The binder, an antibody Fv, covers a helix near the start of an Acinetobacter carbonic anhydrase and a neighbouring stretch near the end of that chain. Every structure and effect on binding here comes from computation, not experiment.

Target: MHYTADQTLAILIEGNRKFSSGTIAVQSFQDAQQIMQADQKPIAVILSCADSRVLPEQIFSQGIGDIFVIRVAGNIAKPSQIGSIEYAVKQYDIPLVVVLGHSDCGAIASTINACRDPNKVLPENLQQIVDDIKPTVIEVYENNKTAALDEISTLAIKENAVNIVSELCEDSSFLKQRVDSGDLKIVAAKFNMESAVVEFFD

Starting heavy and light chains: VH: QVQLQQPGAELVKPGASVKLSCKASGYTSKFYLIHWVKQRPGRGLEWIGRIFLNFDITAYNEKFKSKATLQVDKPSSTAYMQLSSLTSEDSAVYYCAREDVLKGELFDYWGQGTTLTVSS VL: QAVVTQESALTTSPGETVTLTCRSSTGAVTASNQPNWVQEKPDHLFTGLIGGTRKRFPGVPARFSGSLIGDKAALTITGGQTEDEAIYFCALLHNDEWVFGGGTKLTVL

Predicted structure:
Amino acid sequence: MHYTADQTLAILIEGNRKFSSGTIAVQSFQDAQQIMQADQKPIAVILSCADSRVLPEQIFSQGIGDIFVIRVAGNIAKPSQIGSIEYAVKQYDIPLVVVLGHSDCGAIASTINACRDPNKVLPENLQQIVDDIKPTVIEVYENNKTAALDEISTLAIKENAVNIVSELCEDSSFLKQRVDSGDLKIVAAKFNMESAVVEFFD
Amino acid sequence: QVQLQQPGAELVKPGASVKLSCKASGYTSKFYLIHWVKQRPGRGLEWIGRIFLNFDITAYNEKFKSKATLQVDKPSSTAYMQLSSLTSEDSAVYYCAREDVLKGELFDYWGQGTTLTVSS
Amino acid sequence: QAVVTQESALTTSPGETVTLTCRSSTGAVTASNQPNWVQEKPDHLFTGLIGGTRKRFPGVPARFSGSLIGDKAALTITGGQTEDEAIYFCALLHNDEWVFGGGTKLTVL
Repeated sequence: MHYTADQTLAILIEGNRKFSSGTIAVQSFQDAQQIMQADQKPIAVILSCADSRVLPEQIFSQGIGDIFVIRVAGNIAKPSQIGSIEYAVKQYDIPLVVVLGHSDCGAIASTINACRDPNKVLPENLQQIVDDIKPTVIEVYENNKTAALDEISTLAIKENAVNIVSELCEDSSFLKQRVDSGDLKIVAAKFNMESAVVEFFD
Repeated sequence: QVQLQQPGAELVKPGASVKLSCKASGYTSKFYLIHWVKQRPGRGLEWIGRIFLNFDITAYNEKFKSKATLQVDKPSSTAYMQLSSLTSEDSAVYYCAREDVLKGELFDYWGQGTTLTVSS
Repeated sequence: QAVVTQESALTTSPGETVTLTCRSSTGAVTASNQPNWVQEKPDHLFTGLIGGTRKRFPGVPARFSGSLIGDKAALTITGGQTEDEAIYFCALLHNDEWVFGGGTKLTVL
């Protein structure tokens, strides 16, 4: 069955309500074996942080084959993440992409620290992730000059996810065309580590 | 302005069924839930269940799964709760209350309630 | 099934600060219980005030605030006013089911 973007979003919201209220679905390998032998039919793409505590299938109460997941520190979108999203949307006619940040994100924290101590040296490729996030962190600081560090972190996590949604359309004419036609929706969200609730940003 | 309209009263006989309505107006968001709450004198408030106004996705309090059925009529933006096999224990005021999922606003607007009387 | 407990009644005066609490029989109240506060005024006029522990809904006066204090959820009214005289319910989420407390009758004298 093909869902609209809004139907898919409602499914993910409902799945997260089950997860956040303490309900855990367990799938046996025997039940999953038939799914693994058939072609997958994912209803959504999730671009999430690679944080070991952020497991999109569990967070949204989705089973094997139900969502297409790309994980990278800071849920950033470089060409290989963009290409993975393009593949899934094209191959499975997926109507929804979710850019999922989370509270206590290490990549956001590393970027904030880099802004506060510009002499700190990072591994080369980690520095590239930090450099991708840094413009967002700088803008949050400029707009919130009196905010405490935890407020800056909270705002940066949200604005990073929101900016990545914009970047997906700017950096992929394929994704932009499908968004403009109404065949695809790309949304930003944040997983709250304390409540287990996912907040979707409009 | 968000409003939830409910009929004021229903009188029904034991063993019958009744279908209570809650008409939502004053907002256009697609991600609204309608919650149903039972109030009996001296018993406080009991949550019955919830339904997406636009998507027919439901959740129920386990206590009410065999008693209540939640439905929506999407064109009229009306949620319904059907109560079956009525007894005197079902005599109560039944409220609907809204949730705007994307804004995280829950139980913020309530209907005025329908007083259900189950009497022979 | 969880039982949610509130003070049955509290009295305050205009300008004073009062705190209402909400306890769960299952353990400490946390953010995952998503504490919500609802006000009931005469003639069954229900209005939501706060959700998700701390989020004040639009149009709710700034004197209302929500928090977690120890093992309970709390609603604090800073500088209470005579129109705040009402019954206040908390609701907690347990296993995808909402459980309401018995309500606190707040009298403002």

Numbering runs sequentially along each chain, rather than by an antibody scheme. Each round edits the parent sequence, the best design so far.

Would heavy Gly104 to Arg be a step backward for this binder? No, it is a predicted step forward. The glycine in CDR-H3 has no lasting contact, whereas arginine reaches target Glu199, lying against it and forming a salt bridge. That pairing of opposite charges probably explains the gain, and Arg104 joins the parent sequence.

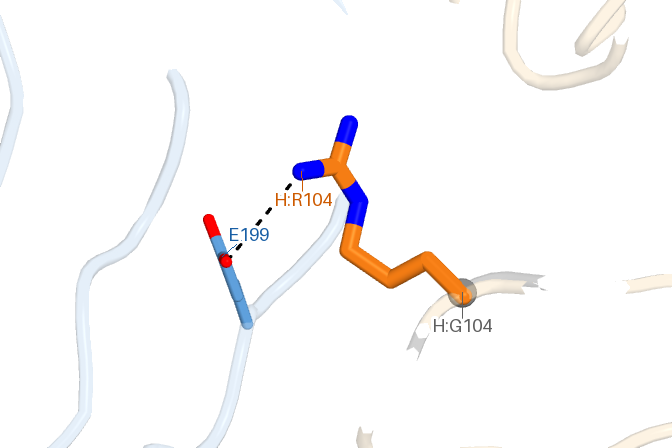
Heavy Gly104 to Arg near target Glu199, with the old side chain gray, the new orange and the target blue. Here and below, any dashes link polar atoms that lie close in one sampled model; the text counts only contacts that most of the models share.

Up, down or flat: predicted binding after heavy Phe55 to Trp and heavy Arg104 to Gln? Down. In CDR-H2, tryptophan covers target Asp6, Gln7 and Ala10 just as phenylalanine does. Glutamine still touches target Glu199 but, being neutral, gives up the salt bridge. That is the likelier cost, though neither edit is tested alone.

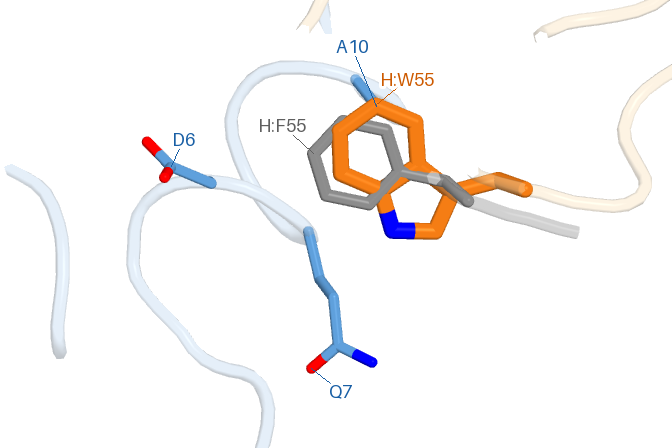
Heavy Phe55 to Trp beside target Asp6, Gln7 and Ala10.

Gain, loss or no change from heavy Phe55 to Asn with heavy Leu102 to Gln? A large predicted loss. The variant cannot be placed reliably, so its contacts are unknown. Both edits make hydrophobic side chains polar: Phe55 rests on the target helix, while Leu102 in CDR-H3 only grazes target Phe200 and Asp202. Losing the ring may matter more.

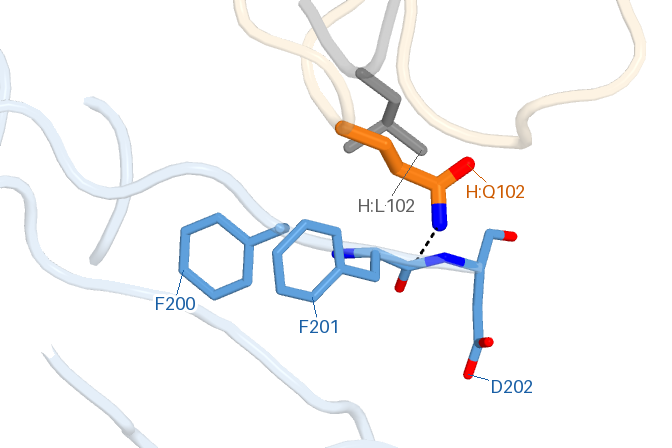
Heavy Leu102 to Gln near target Phe200, Phe201 and Asp202.

What would you expect heavy Arg104 to Thr and light Asn95 to Pro to do to binding? They probably weaken it greatly, and no trustworthy binding geometry emerges. Threonine cannot replace the salt bridge to target Glu199. Proline lacks an amide hydrogen and restricts the backbone, which could disrupt the main-chain hydrogen bond between Asn95, in CDR-L3, and target Ser21.

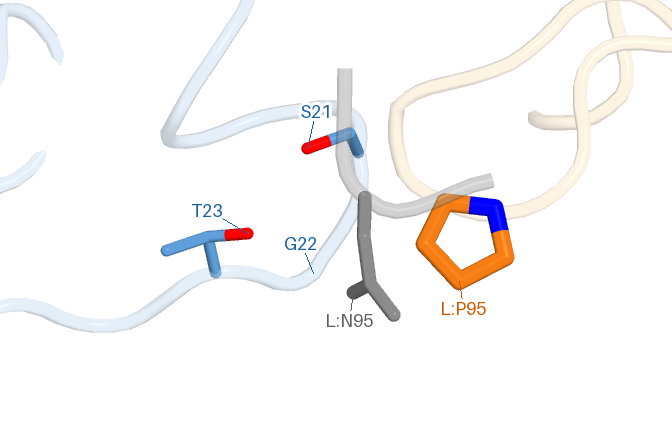
Light Asn95 to Pro near target Ser21, Gly22 and Thr23.

Does heavy Arg50 to Lys with heavy Thr58 to Pro help, hurt or do nothing? It is predicted to hurt badly, leaving the binder's position uncertain. In the starting design, Arg50 forms a salt bridge with target Glu14 and lies near target Arg17. Lysine keeps the charge but has less reach. Thr58 makes no stable contact, yet proline there could distort CDR-H2.

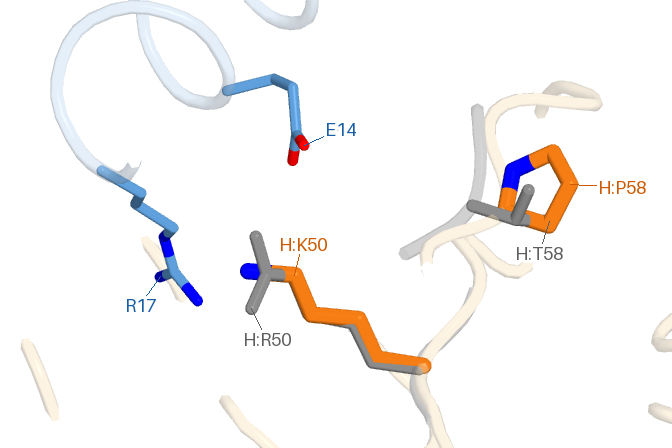
Heavy Arg50 to Lys and Thr58 to Pro, overlaid on the parent pose, with target Glu14 and Arg17.

How does a variant with light Asn95 to Lys and light Trp98 to Tyr compare with the parent sequence? It outperforms it in predicted affinity. Lys95 keeps the main-chain hydrogen bond to target Ser21, which needs no particular side chain. Trp98 has no persistent contact, but tyrosine brings a hydroxyl and hydrogen-bonds to target Arg17. Heavy Arg50 and light Leu93 also settle against that arginine. The credit cannot be divided, and both edits carry forward.

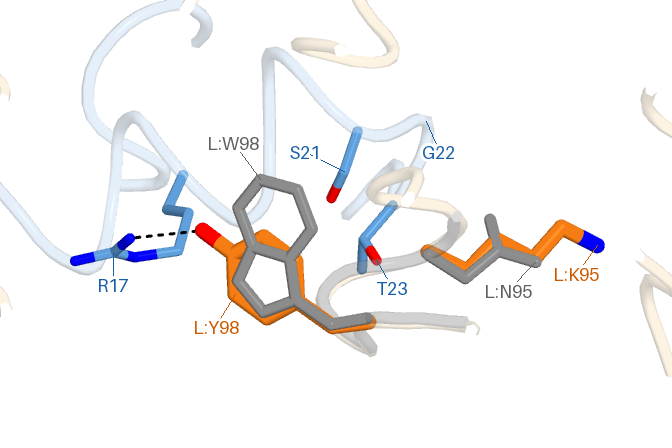
Light Asn95 to Lys and Trp98 to Tyr with target Arg17, Ser21, Gly22 and Thr23.

Would heavy Arg104 to Asn with light Ala31 to Phe be a step backward? Yes, predicted binding worsens sharply. The short, neutral asparagine hardly reaches target Glu199, and the salt bridge disappears. Phenylalanine in CDR-L1 meets the same target residues as alanine, Glu194 and Ser195, so its bulk finds no new partner. The packing recently gained around target Arg17 also goes.

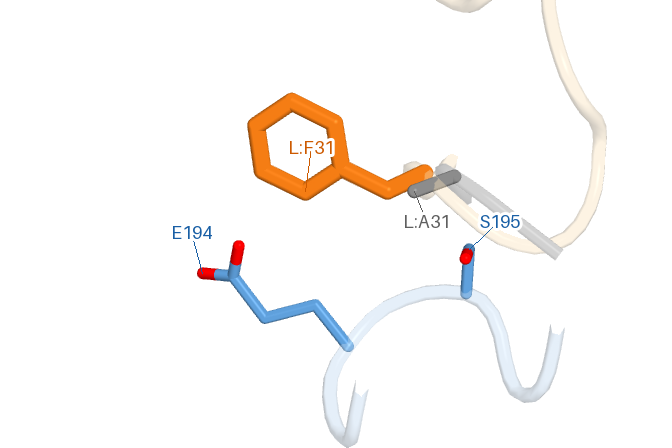
Light Ala31 to Phe beside target Glu194 and Ser195.

Is predicted binding up, down or flat after light His94 to Gln? Essentially flat. Both side chains only brush target Ser21, so this CDR-L3 position seems to contribute little. The parent sequence keeps histidine.

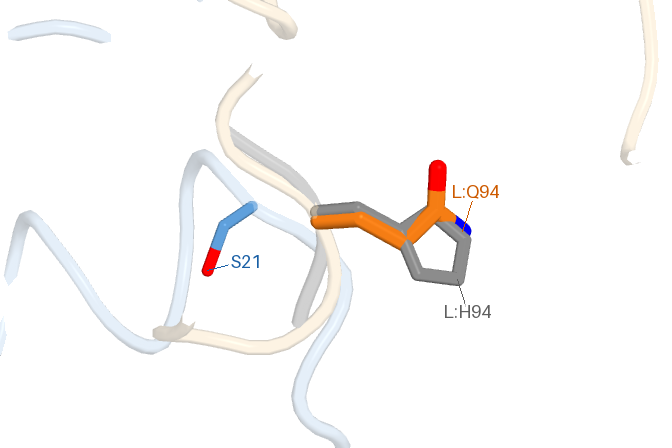
Light His94 to Gln near target Ser21.

Gain, loss or no change from heavy Phe52 to Leu? A large computed loss. The CDR-H2 ring lies against target Ala10 and Glu14, while leucine holds no contact. The binder shifts, heavy Lys30 loses its salt bridge to target Asp6, and heavy Phe31 leaves target Leu9 and Ala10. This lone edit suggests that hydrophobicity is not enough here, and that a broad, flat ring helps seat the binder.

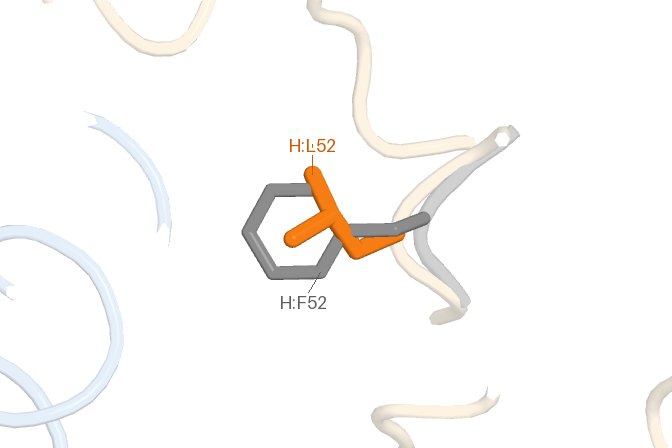
Heavy Phe52 to Leu, with the old binder overlaid on the new pose.

What would you expect from heavy Lys30 to Pro with heavy Thr58 to Leu? Weaker binding is predicted. Proline removes the CDR-H1 salt bridge to target Asp6, and neighbouring heavy Phe31 comes away from target Leu9, Ala10 and Ile13. Leu58 merely skims target Lys18. Loosening CDR-H1 from the helix is a plausible cause.

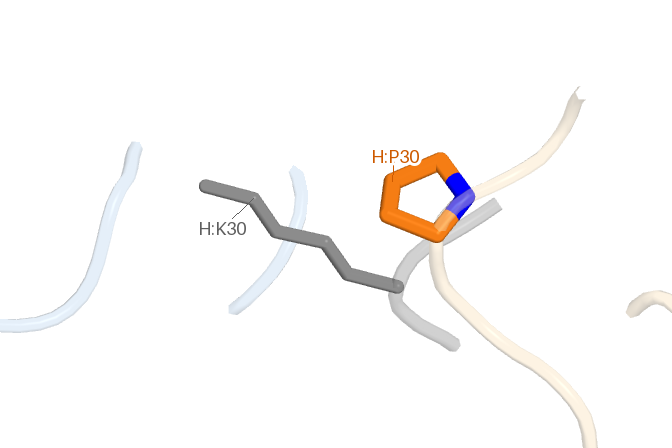
Heavy Lys30 to Pro, with the old binder overlaid on the new pose.

Rate heavy Phe52 to Tyr with heavy Val101 to Ser: helps, hurts or neutral? The pair is predicted to help. Tyrosine keeps a ring against target Glu14 and adds a hydrogen bond to it, a natural role for a hydroxyl facing a carboxylate. Serine gives up most of valine's contact with target Ile13, but adjacent heavy Leu102 now nestles against target Leu9 and Phe200 and forms a main-chain hydrogen bond with the latter. Heavy Arg104 stops packing against target Glu199. Either edit could drive the gain, and both enter the parent sequence.

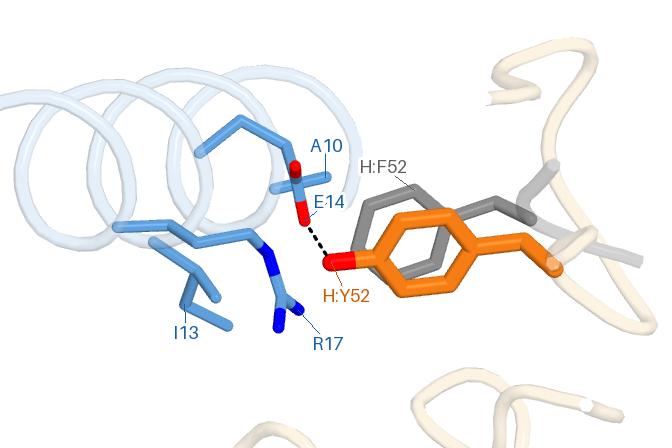
Heavy Phe52 to Tyr with target Ala10, Ile13, Glu14 and Arg17.

How do heavy Tyr52 to Arg and light Arg54 to Phe together compare with the parent sequence? They fall far short in predicted affinity, with no dependable placement on the target. Arginine might seem a match for target Glu14, but it sacrifices the ring and puts positive charge near target Arg17. Phenylalanine in CDR-L2 cannot keep Arg54's salt bridge with target Glu194. Either change could be responsible.

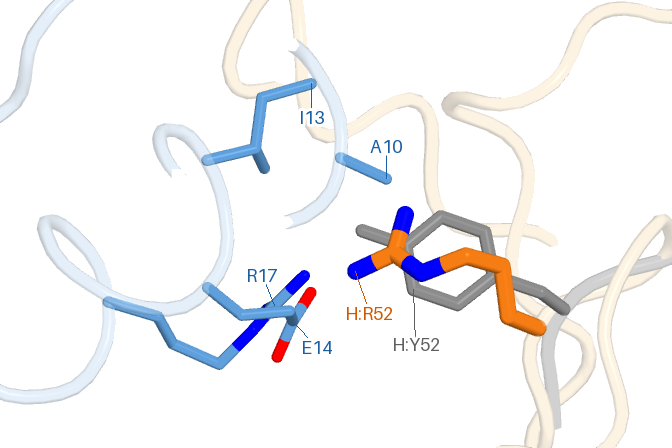
Heavy Tyr52 to Arg, overlaid on the parent pose, with target Ala10, Ile13, Glu14 and Arg17.

Would heavy Leu102 to Glu with light Asp96 to Asn be a step backward? Yes, predicted binding worsens. Glutamate loses leucine's close fit against target Leu9 and Phe200, along with the main-chain hydrogen bond, probably because a charge suits this hydrophobic patch poorly. Asp96 scarcely meets target Arg17, whereas asparagine touches target Lys18 and hydrogen-bonds through its backbone to target Ser21, apparently without making up the loss.

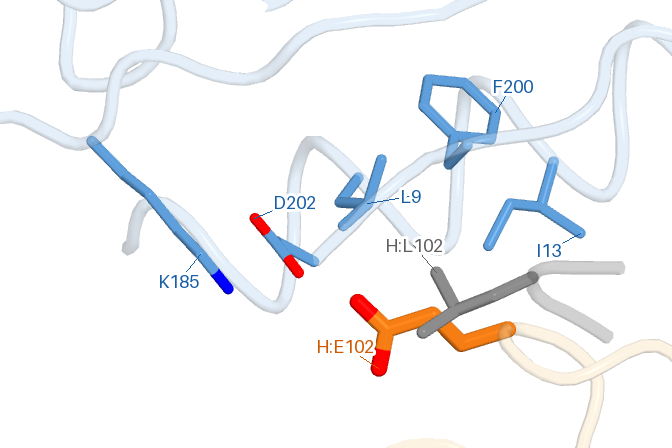
Heavy Leu102 to Glu with target Leu9, Ile13, Lys185, Phe200 and Asp202.

Up, down or flat: predicted binding after heavy Phe55 to Arg and light Leu93 to Arg? Far down. Arg55 makes only glancing contact with target Gln7 and Ala10, where the ring sat snugly. Arg93 keeps leucine's contact with target Ser21 and adds hydrogen bonds to target Ser20 and the backbone of target Arg17, but sits close to that arginine's positive charge. Lost packing and repulsion may outweigh the new bonds.

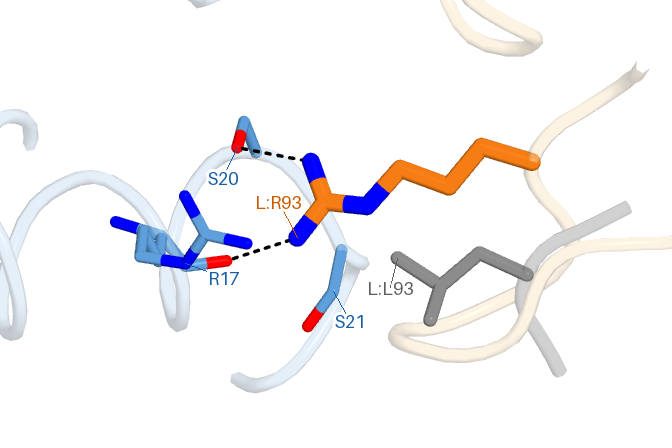
Light Leu93 to Arg with target Arg17, Ser20 and Ser21.

The best design overall carries heavy Phe52 to Tyr, Val101 to Ser and Gly104 to Arg, plus light Asn95 to Lys and Trp98 to Tyr. Its interface is modelled with confidence, and its predicted binding is far better than at the start.

Final design: VH: QVQLQQPGAELVKPGASVKLSCKASGYTSKFYLIHWVKQRPGRGLEWIGRIYLNFDITAYNEKFKSKATLQVDKPSSTAYMQLSSLTSEDSAVYYCAREDSLKRELFDYWGQGTTLTVSS VL: QAVVTQESALTTSPGETVTLTCRSSTGAVTASNQPNWVQEKPDHLFTGLIGGTRKRFPGVPARFSGSLIGDKAALTITGGQTEDEAIYFCALLHKDEYVFGGGTKLTVL

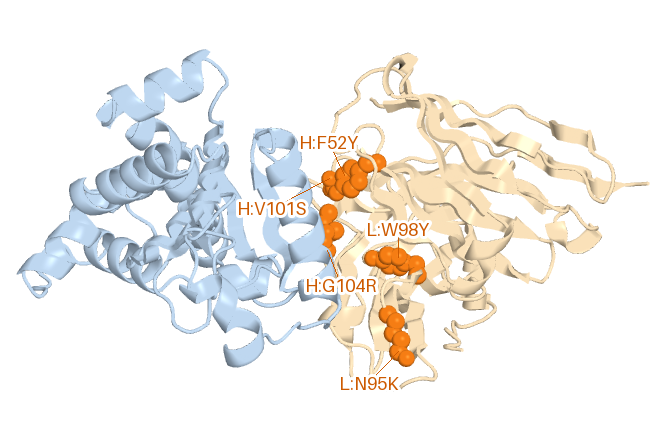
The final complex, target pale blue and binder pale orange, with side chains that differ from the start as orange spheres.

Along this target's helix, the predictions favor aromatic rings at heavy 31, 52 and 55, with tyrosine at 52 hydrogen-bonding to target Glu14. They favor hydrophobic heavy Leu102 against target Leu9 and Phe200, and light Leu93 against target Ser21. Charges pair across the interface: heavy Lys30 with target Asp6, heavy Glu99 with target Arg17, and light Arg54 and Lys55 with target Glu194 and Glu199 respectively. Heavy 104 does best as arginine, although in the final model it hydrogen-bonds to target Asn16 and Ser20 instead of pairing with Glu199.

The clearest thing to avoid is leucine in place of the ring at heavy 52. On the less certain evidence of paired edits, the predictions also disfavor prolines in the contacting loops, polar or charged replacements at heavy 55 and 102, and extra positive charge beside target Arg17 from heavy 52 or light 93.